Target, polyketide cyclase/dehydrase from Thermobispora bispora: MTEFERSRRMAAPAERVFEEACDVSHLENWIPRELHVREERAPVVSVHDDFTGEDTLAQIRTEPERLRMEWGTPGNGAYHGWLQVASVDDGNSDVTVHLSFGDEAHTPPAEVVESIMMYSLDRLAQRVGRAA

Starting nanobody, numbered sequentially along the chain: QVQLQESGGGLVQAGGSLRLSCAASGQIEKASIFGWFRQAPGKEREFVALIFWRSDPPYYADSVQGRFTISRDNAETTVYLQMNSLKPEDTAVYYCAALSIFLHGGFFSYGYWGQGTQVTVSS

In silico complex, binder last:
């Protein structure tokens, strides 16, 4: 099992950050744009990759009262991730993203995974740091 | 298999420019993202720039933002890194990487590296 974790400071209150990050309709605003997430039947979503043309199923579960979202592939444990928002003060929050890869033979190199995690967190920071 | 070959490295004075090229061959239709990474002696390999298959804007490390430009010639399957205003701290071996992202990460996610090209910036 290979795990990655990155955190980013957000210039916004925690509840706003969570809403922007964790509403399925907002995911495309900050995850890589080749990926499209569509709700099938909660908690199941489909993920379409525009590059490969492939669809896969995943589960997304949110706990708004904890400002936490978890996701993963159903049943096989190949991938699991979570996102946690923590309030820092009235106008600032920290977002932590954690990814777990169960298959080391097909895990991308660490520096690549980390760069994409930071890319996505930077996009989220830009979204929430702007006036609505 | 994707095969990557970097070129264009060399010695340049601080403030100068270089353009790196990365020629990709093989099953390149498996790589939706290309990147440049660099490794200075005694340090871990670090991120420089990413370019995406779709309309996502290129993404840069803070240390190179505004000085480096990544671009892609899809017709020739070549990725470029234009490096301007070079500093001695940019001295490193530069690696091209090719990969694709898939949310569950274990399903046909590929990472390939080139051999690297040396960039040396003299003060």
């Amino acid at each position: 099992m290979t795990e990655f974790e990155r955190s980013r400071r957000m210039a916004a209150p925690a509840e706003r950050v969570f809403e922007e990050a964790c509403d399925v309709s907002h995911l495309e605003n900050w995850i890589p744009r080749e990926l499209h997430v569509r709700e099938e039947r909660a908690p199941v979503v489909s993920v379409h990759d525009d590059f490969t043309g492939e669809d896969t199923l995943a589960q997304i579960r949110t706990e708004p009262e904890r400002l936490r979202m978890e996701w993963g592939t159903p049943g096989n444990g190949a991938y699991h991730g979570w996102l946690q928002v923590a309030s820092v003060d009235d106008g600032n929050s920290d977002v932590t993203v954690h990814l777990s890869f169960g298959d080391e033979a097909h895990t991308p190199p660490a520096e690549v995974v980390e760069s994409i995690m930071m890319y996505s967190l930077d996009r989220l920071a830009q979204r929430v740091g702007r006036a609505a | 298999q994707v095969q990557l070959q970097e070129s264009g490295g060399g010695l340049v004075q601080a403030g100068g420019s270089l353009r790196l090229s990365c020629a990709a061959s093989g099953q390149i239709e498996k790589a939706s993202i290309f990147g440049w990474f660099r490794q200075a002696p005694g340090k871990e390999r670090e991120f420089v720039a990413l370019i995406f298959w779709r309309s996502d804007p290129p993404y840069y490390a803070d240390s190179v933002q505004g000085r480096f430009t990544i671009s892609r010639d899809n017709a020739e399957t070549t990725v470029y890194l234009q490096m301007n205003s070079l500093k001695p701290e940019d001295t490193a071996v530069y690696y091209c990487a090719a990969l694709s992202i898939f949310l569950h990460g274990g399903f046909f996610s590929y990472g390939y590296w080139g051999q690297g090209t040396q960039v040396t910036v003299s003060s």

All structures and binding effects here are predicted by computation, not measured.

## Variant 1: S32L + Y59F

In the starting template, binder S32 hydrogen-bonds to target E34 and touches F51. Binder Y59 lies against helical target residues M118, Y119 and D122, hydrogen-bonding to D122 and the M118 backbone. The predicted effect is strongly negative. No reliable pose emerges, perhaps because both mutations remove a hydroxyl.

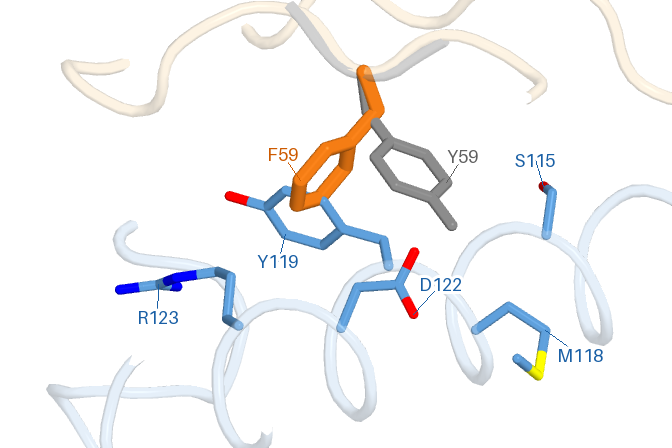
Y59F overlaid on the template pose near target M118, Y119 and D122, with the old side chain gray, the new orange and target residues blue. Each close-up shows one of several predicted models, with close polar atoms joined by dashes; the text counts only contacts that most of the models share.

## Variant 2: S32D + W53L

Binder S32 contacts target E34 and F51, while CDR2 residue W53 rests on the target's D50–F51 loop. The modelled interface deteriorates. In a different pose, D32 forms salt bridges with target R33 and R123 but sits near the like-charged E34, and L53 only grazes R33 and Y119. The new pairings apparently cannot replace the original loop contacts.

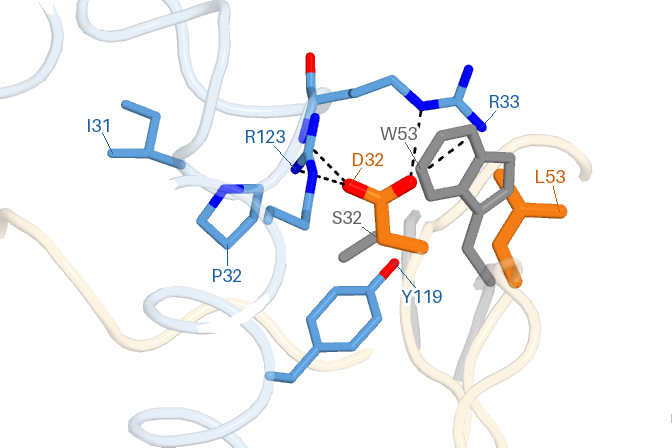
S32D + W53L near target R33, Y119 and R123, with the old binder overlaid on the new pose.

## Variant 3: L50N + F102I

Binder L50, in CDR2, touches target helix residue S115; F102, in CDR3, has no consistent partner. This variant is expected to be a much weaker binder. Its placement is uncertain, and a polar amide at 50 is one possible cause.

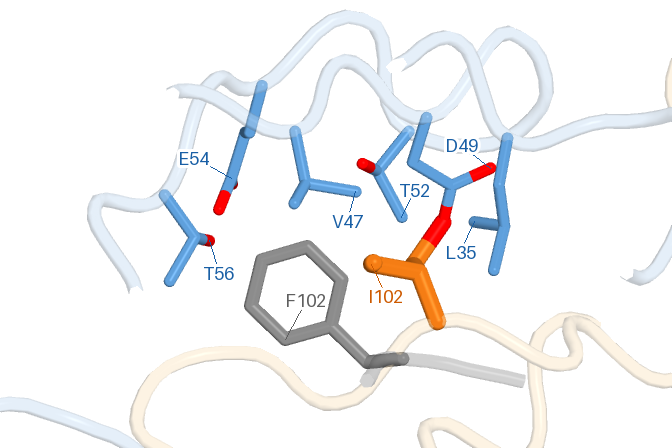
F102I near target D49, T52 and E54.

## Variant 4: D56I + F107Y

Binder D56 forms a salt bridge with target R33 and a hydrogen bond with Y119, while CDR3 residue F107 brushes target Y79. The modelled interface deteriorates sharply, leaving no dependable pose. Isoleucine can make neither of the aspartate's polar interactions, though F107Y may also contribute.

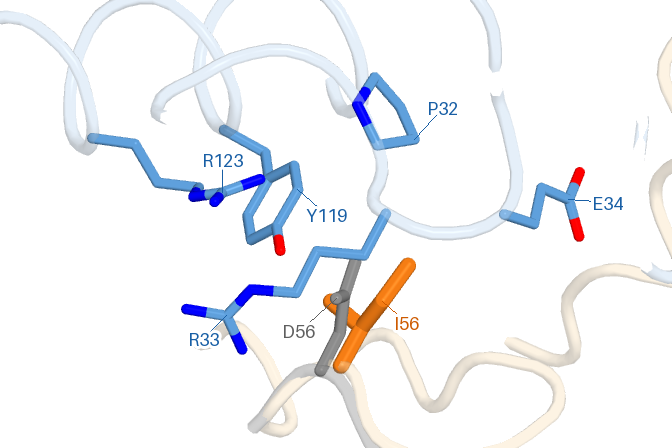
D56I overlaid on the template pose near target R33, Y119 and R123.

## Variant 5: G111F

Binder G111, late in CDR3, makes no lasting target contact. The predicted effect is strongly positive, and this variant becomes the template. F111 lies against target P108, P109 and V112, where a loop enters a helix. The ring probably buries nonpolar surface that glycine leaves uncovered.

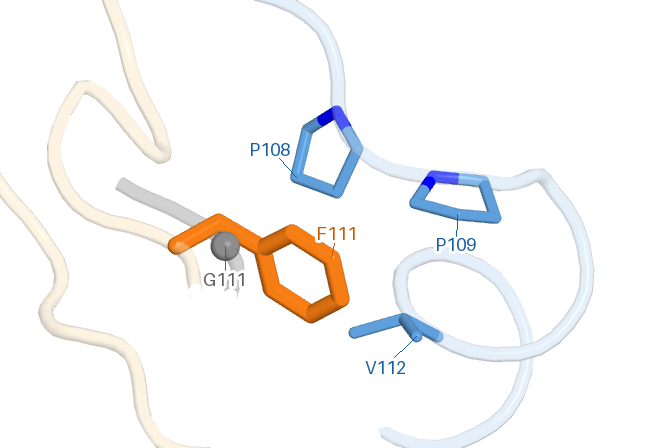
G111F beside target P108, P109 and V112.

## Variant 6: W53Y + Y59Q

Binder W53 covers target D50 and F51, and binder Y59 spans target M118, Y119 and D122. A much weaker binder is expected. With no well-defined pose, a smaller ring at 53 and a missing ring at 59 both remain plausible causes.

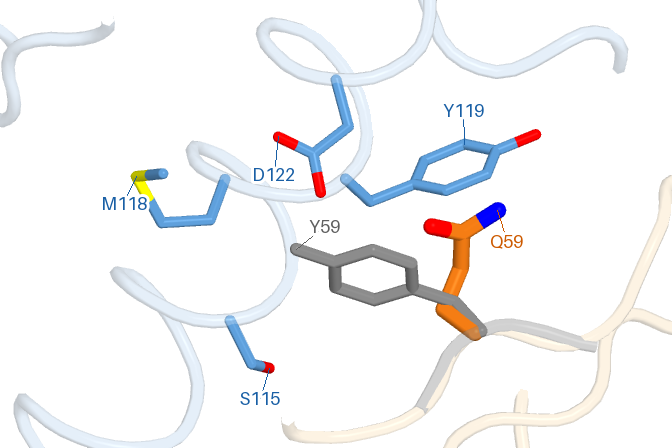
Y59Q overlaid on the template pose near target M118, Y119 and D122.

## Variant 7: F102Y

Binder F102 now lightly contacts target D49 and T52. The predicted effect is negative, so the template stays. Y102 touches and hydrogen-bonds to target E54, a gain that does not explain the result.

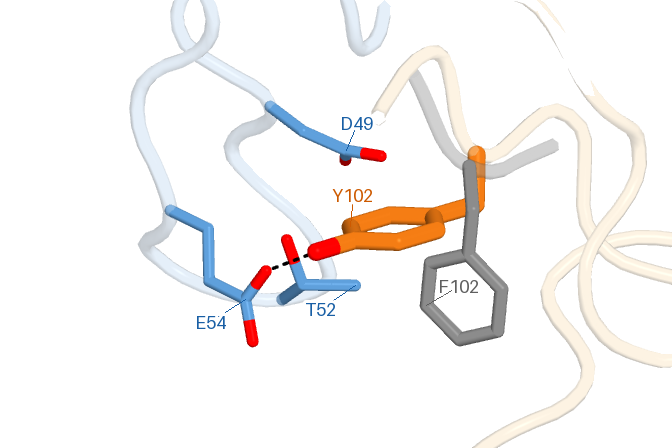
F102Y beside target D49, T52 and E54.

## Variant 8: L50F + F108L

Binder L50 meets target S115, and CDR3 residue F108 sits against target F101 and P108. The modelled interface deteriorates markedly. F50 additionally reaches target I116, but L108 keeps only P108, which binder F111 no longer touches. Poorer packing around this proline, or crowding at 50, may be responsible.

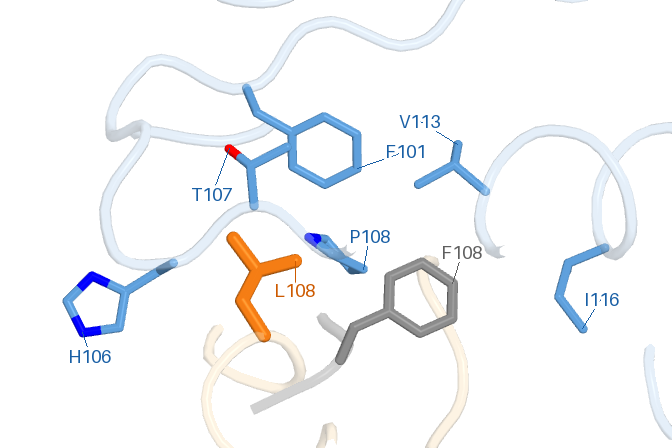
F108L near target F101 and P108.

## Variant 9: D56N + F108Y

Binder D56 pairs with target R33 and Y119, while binder F108 contacts target F101 and P108. The predicted effect is large and negative. The pose shifts: N56 hydrogen-bonds to the target S115 backbone and touches I116 and Y119, and Y108 moves to target H106. Framework R45 also loses its salt bridge with target E111. Neutralizing 56 or adding a hydroxyl at 108 could each unsettle the fit.

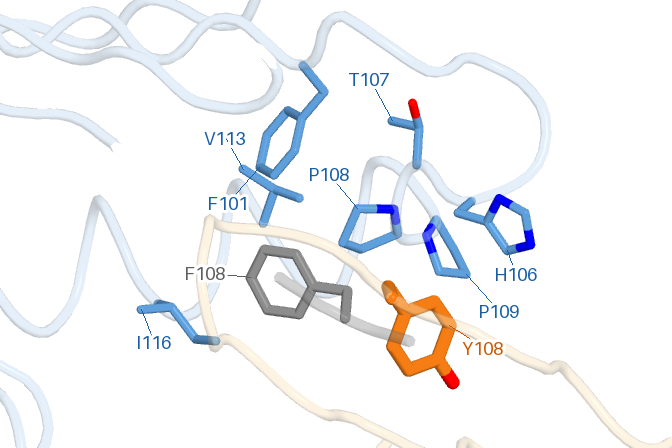
F108Y near target F101, H106 and P108.

## Variant 10: S55K + G105Q

Binder S55, in CDR2, just reaches target R33; G105, in CDR3, has no regular contact. This variant is expected to be a stronger binder and becomes the template. K55 lies along target R33, hydrogen-bonds to it through the backbone and forms a salt bridge with target D50. Binder D56 also gains a salt bridge with target R123. Q105 finds no steady partner, which suggests K55 matters more, although neither mutation is tested alone.

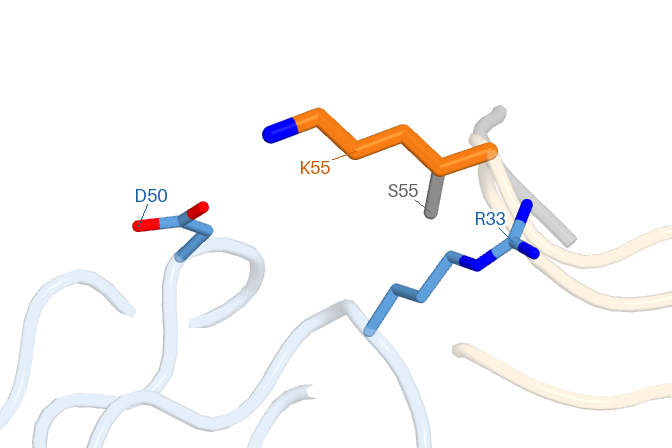
S55K beside target R33 and D50.

## Variant 11: P57I + G106N

Binder P57, in CDR2, skims target R33 and Y119, and G106, in CDR3, skims target A78, Y79 and F101. The modelled interface deteriorates severely, and the binder cannot be placed reliably. Proline and glycine may matter here for loop shape more than for contact.

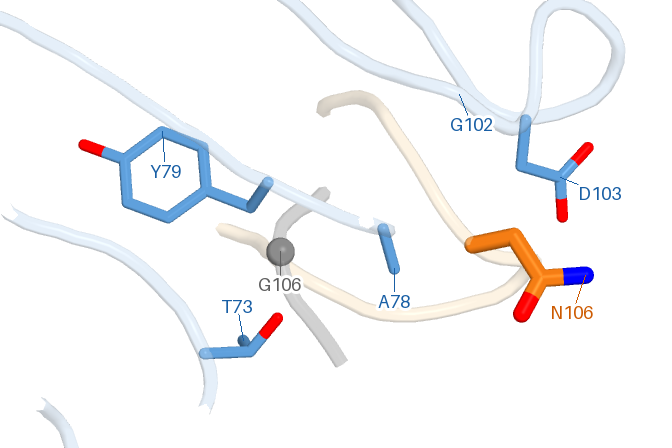
G106N overlaid on the template pose near target A78, Y79 and D103.

## Variant 12: I33V + F102Y

Binder I33, in CDR1, makes marginal contact with target I116, as binder F102 does with target E54. The variant is expected to be a weaker binder. V33 has no stable contact, and Y102 rests against target T52. The outcome matches that of F102Y alone, so the role of I33V is unclear.

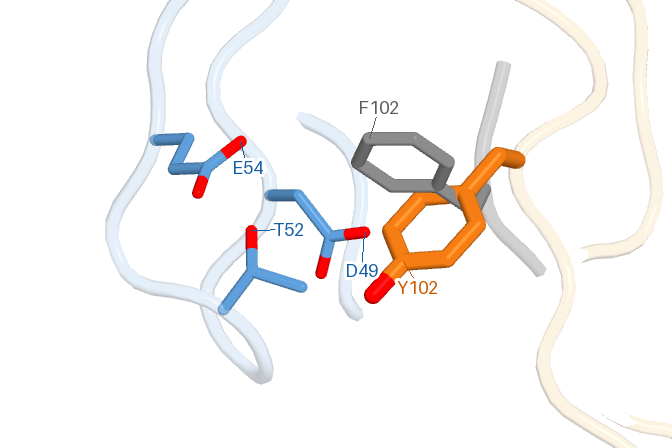
F102Y near target D49, T52 and E54.

## Variant 13: I101L + F107K

In CDR3, binder I101 touches target P32 and L35, and binder F107 now touches target H106. The modelled interface improves, and both mutations enter the template. L101 keeps its predecessor's partners and adds target E34 and I116, while K107 forms a salt bridge with target D103. Binder L103 also gains target F101. Fuller packing and the new charge pair seem to outweigh losing the bridge from K55 to target D50 and the bond from Y59 to the target M118 backbone.

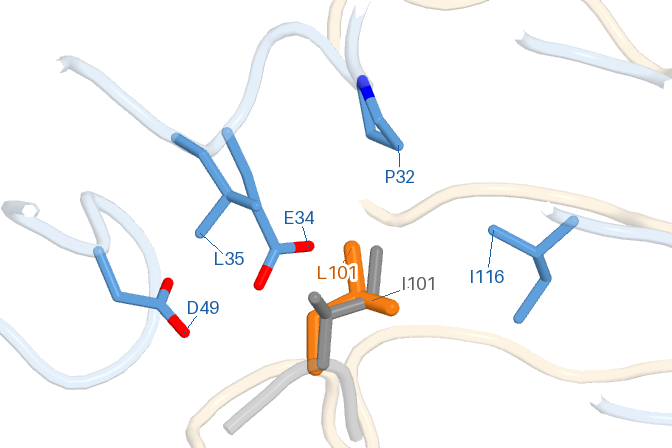
I101L among target P32, E34, L35 and I116.

## Variant 14: L50Q

Binder L50 now lies against target S115 and I116. A strongly negative effect is predicted. Q50 hydrogen-bonds to S115 but gives up I116, and binder L101 loses target L35. The hydrogen bond seems a poor trade for leucine's nonpolar fit.

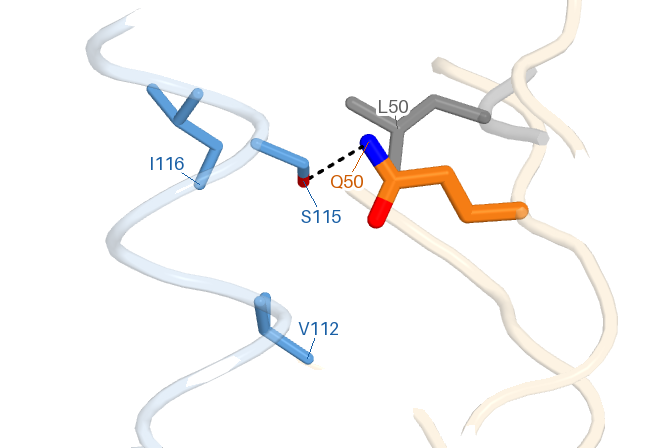
L50Q near target V112, S115 and I116.

## Variant 15: L50D

The same binder leucine, against target S115 and I116, becomes aspartate. The result is expected to be a far weaker binder, with no trustworthy pose. Burying a charge against this helix is probably costly.

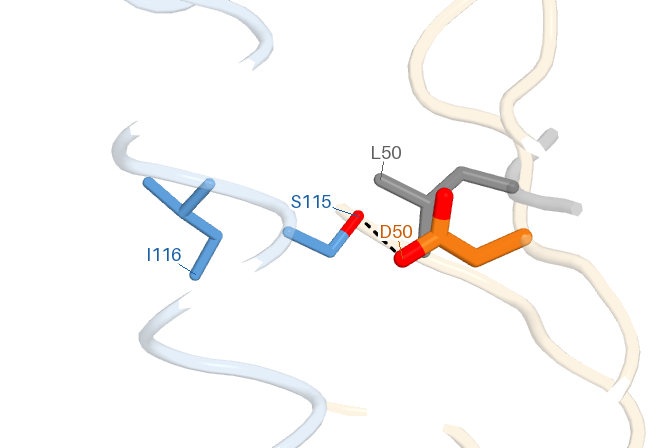
L50D beside target S115 and I116.

## Variant 16: L101Y + L103I

Binder L101 contacts target P32, E34, L35 and I116, and binder L103 contacts target Y79 and F101. The predicted effect is negative. Y101 hydrogen-bonds to target E34 but loses I116, and I103 trades its aromatic partners for target L35. CDR2 gains contacts with E34, while binder S32 loses its hydrogen bond there and F102 leaves target E54. The lost packing may outweigh the new bonds.

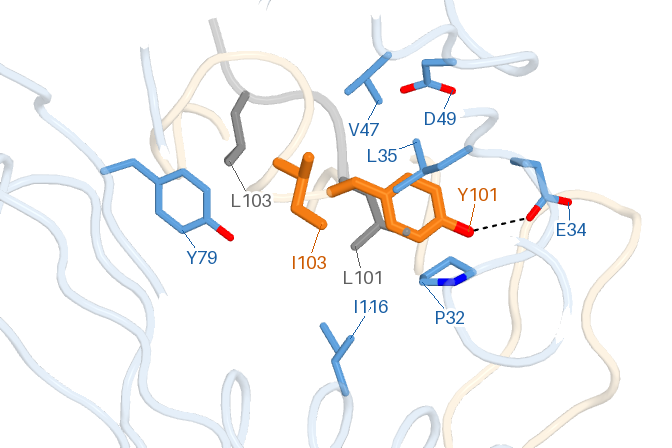
L101Y + L103I near target E34, L35, Y79 and I116.

## Variant 17: F52I + D56L

Binder F52, in CDR2, rests on target Y119. Binder D56 touches target P32, hydrogen-bonds to Y119 and the R33 backbone, and forms salt bridges with R33 and R123. The modelled interface deteriorates greatly, with no credible pose. Leucine cannot sustain that polar network, and losing the ring at 52 may add to the cost.

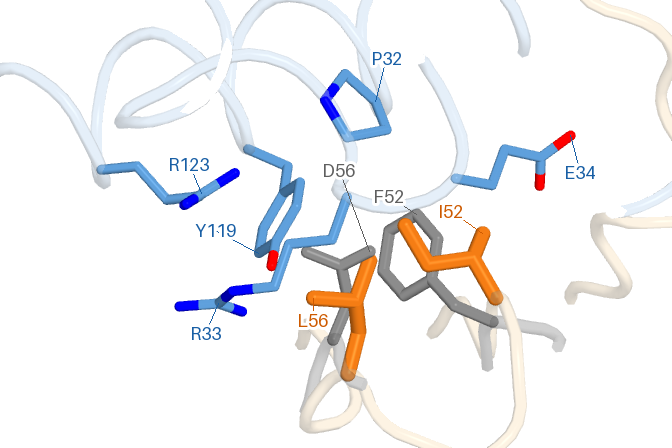
F52I + D56L overlaid on the template pose near target R33, Y119 and R123.

## Final design

The best design is variant 13, carrying S55K + I101L + G105Q + F107K + G111F. It has a confidently modelled interface and is expected to be a much stronger binder than the start.

Final sequence: QVQLQESGGGLVQAGGSLRLSCAASGQIEKASIFGWFRQAPGKEREFVALIFWRKDPPYYADSVQGRFTISRDNAETTVYLQMNSLKPEDTAVYYCAALSLFLHQGKFSYFYWGQGTQVTVSS

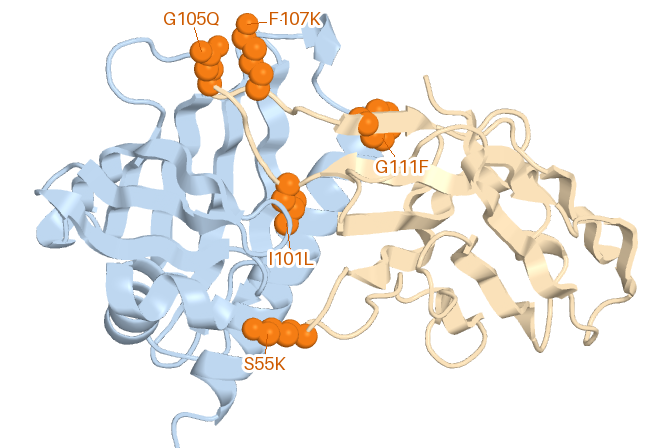
The final complex, with the target pale blue, the binder pale orange and mutated side chains as orange spheres.

## What this target wants

The predictions favor nonpolar cover along the target's helix and the loop before it. Binder F111, the only improvement isolated by a single mutation, covers target P108, P109 and V112, alongside binder F37, L99, F108 and W113. Leucine suits binder 50, against target S115 and I116. It also appears to suit 101, between target P32, L35 and I116, and 103, against target Y79 and F101. Aromatic binder residues W53, F52 and Y59 cover target F51 and the helix around Y119.

Charge and hydrogen bonds complete the modelled interface: binder D56 with target R33, Y119 and R123, binder R45 with target E111, binder K107 with target D103, binder S32 with target E34, and binder Y59 with target D122.

The predictions most directly disfavor glutamine or aspartate at binder 50 and tyrosine at 102. Paired mutations also suggest keeping the acid at 56, the rings at 52, 53, 59 and 108, and the loop residues P57 and G106. A new hydrogen bond is not enough by itself, especially when it costs nonpolar packing.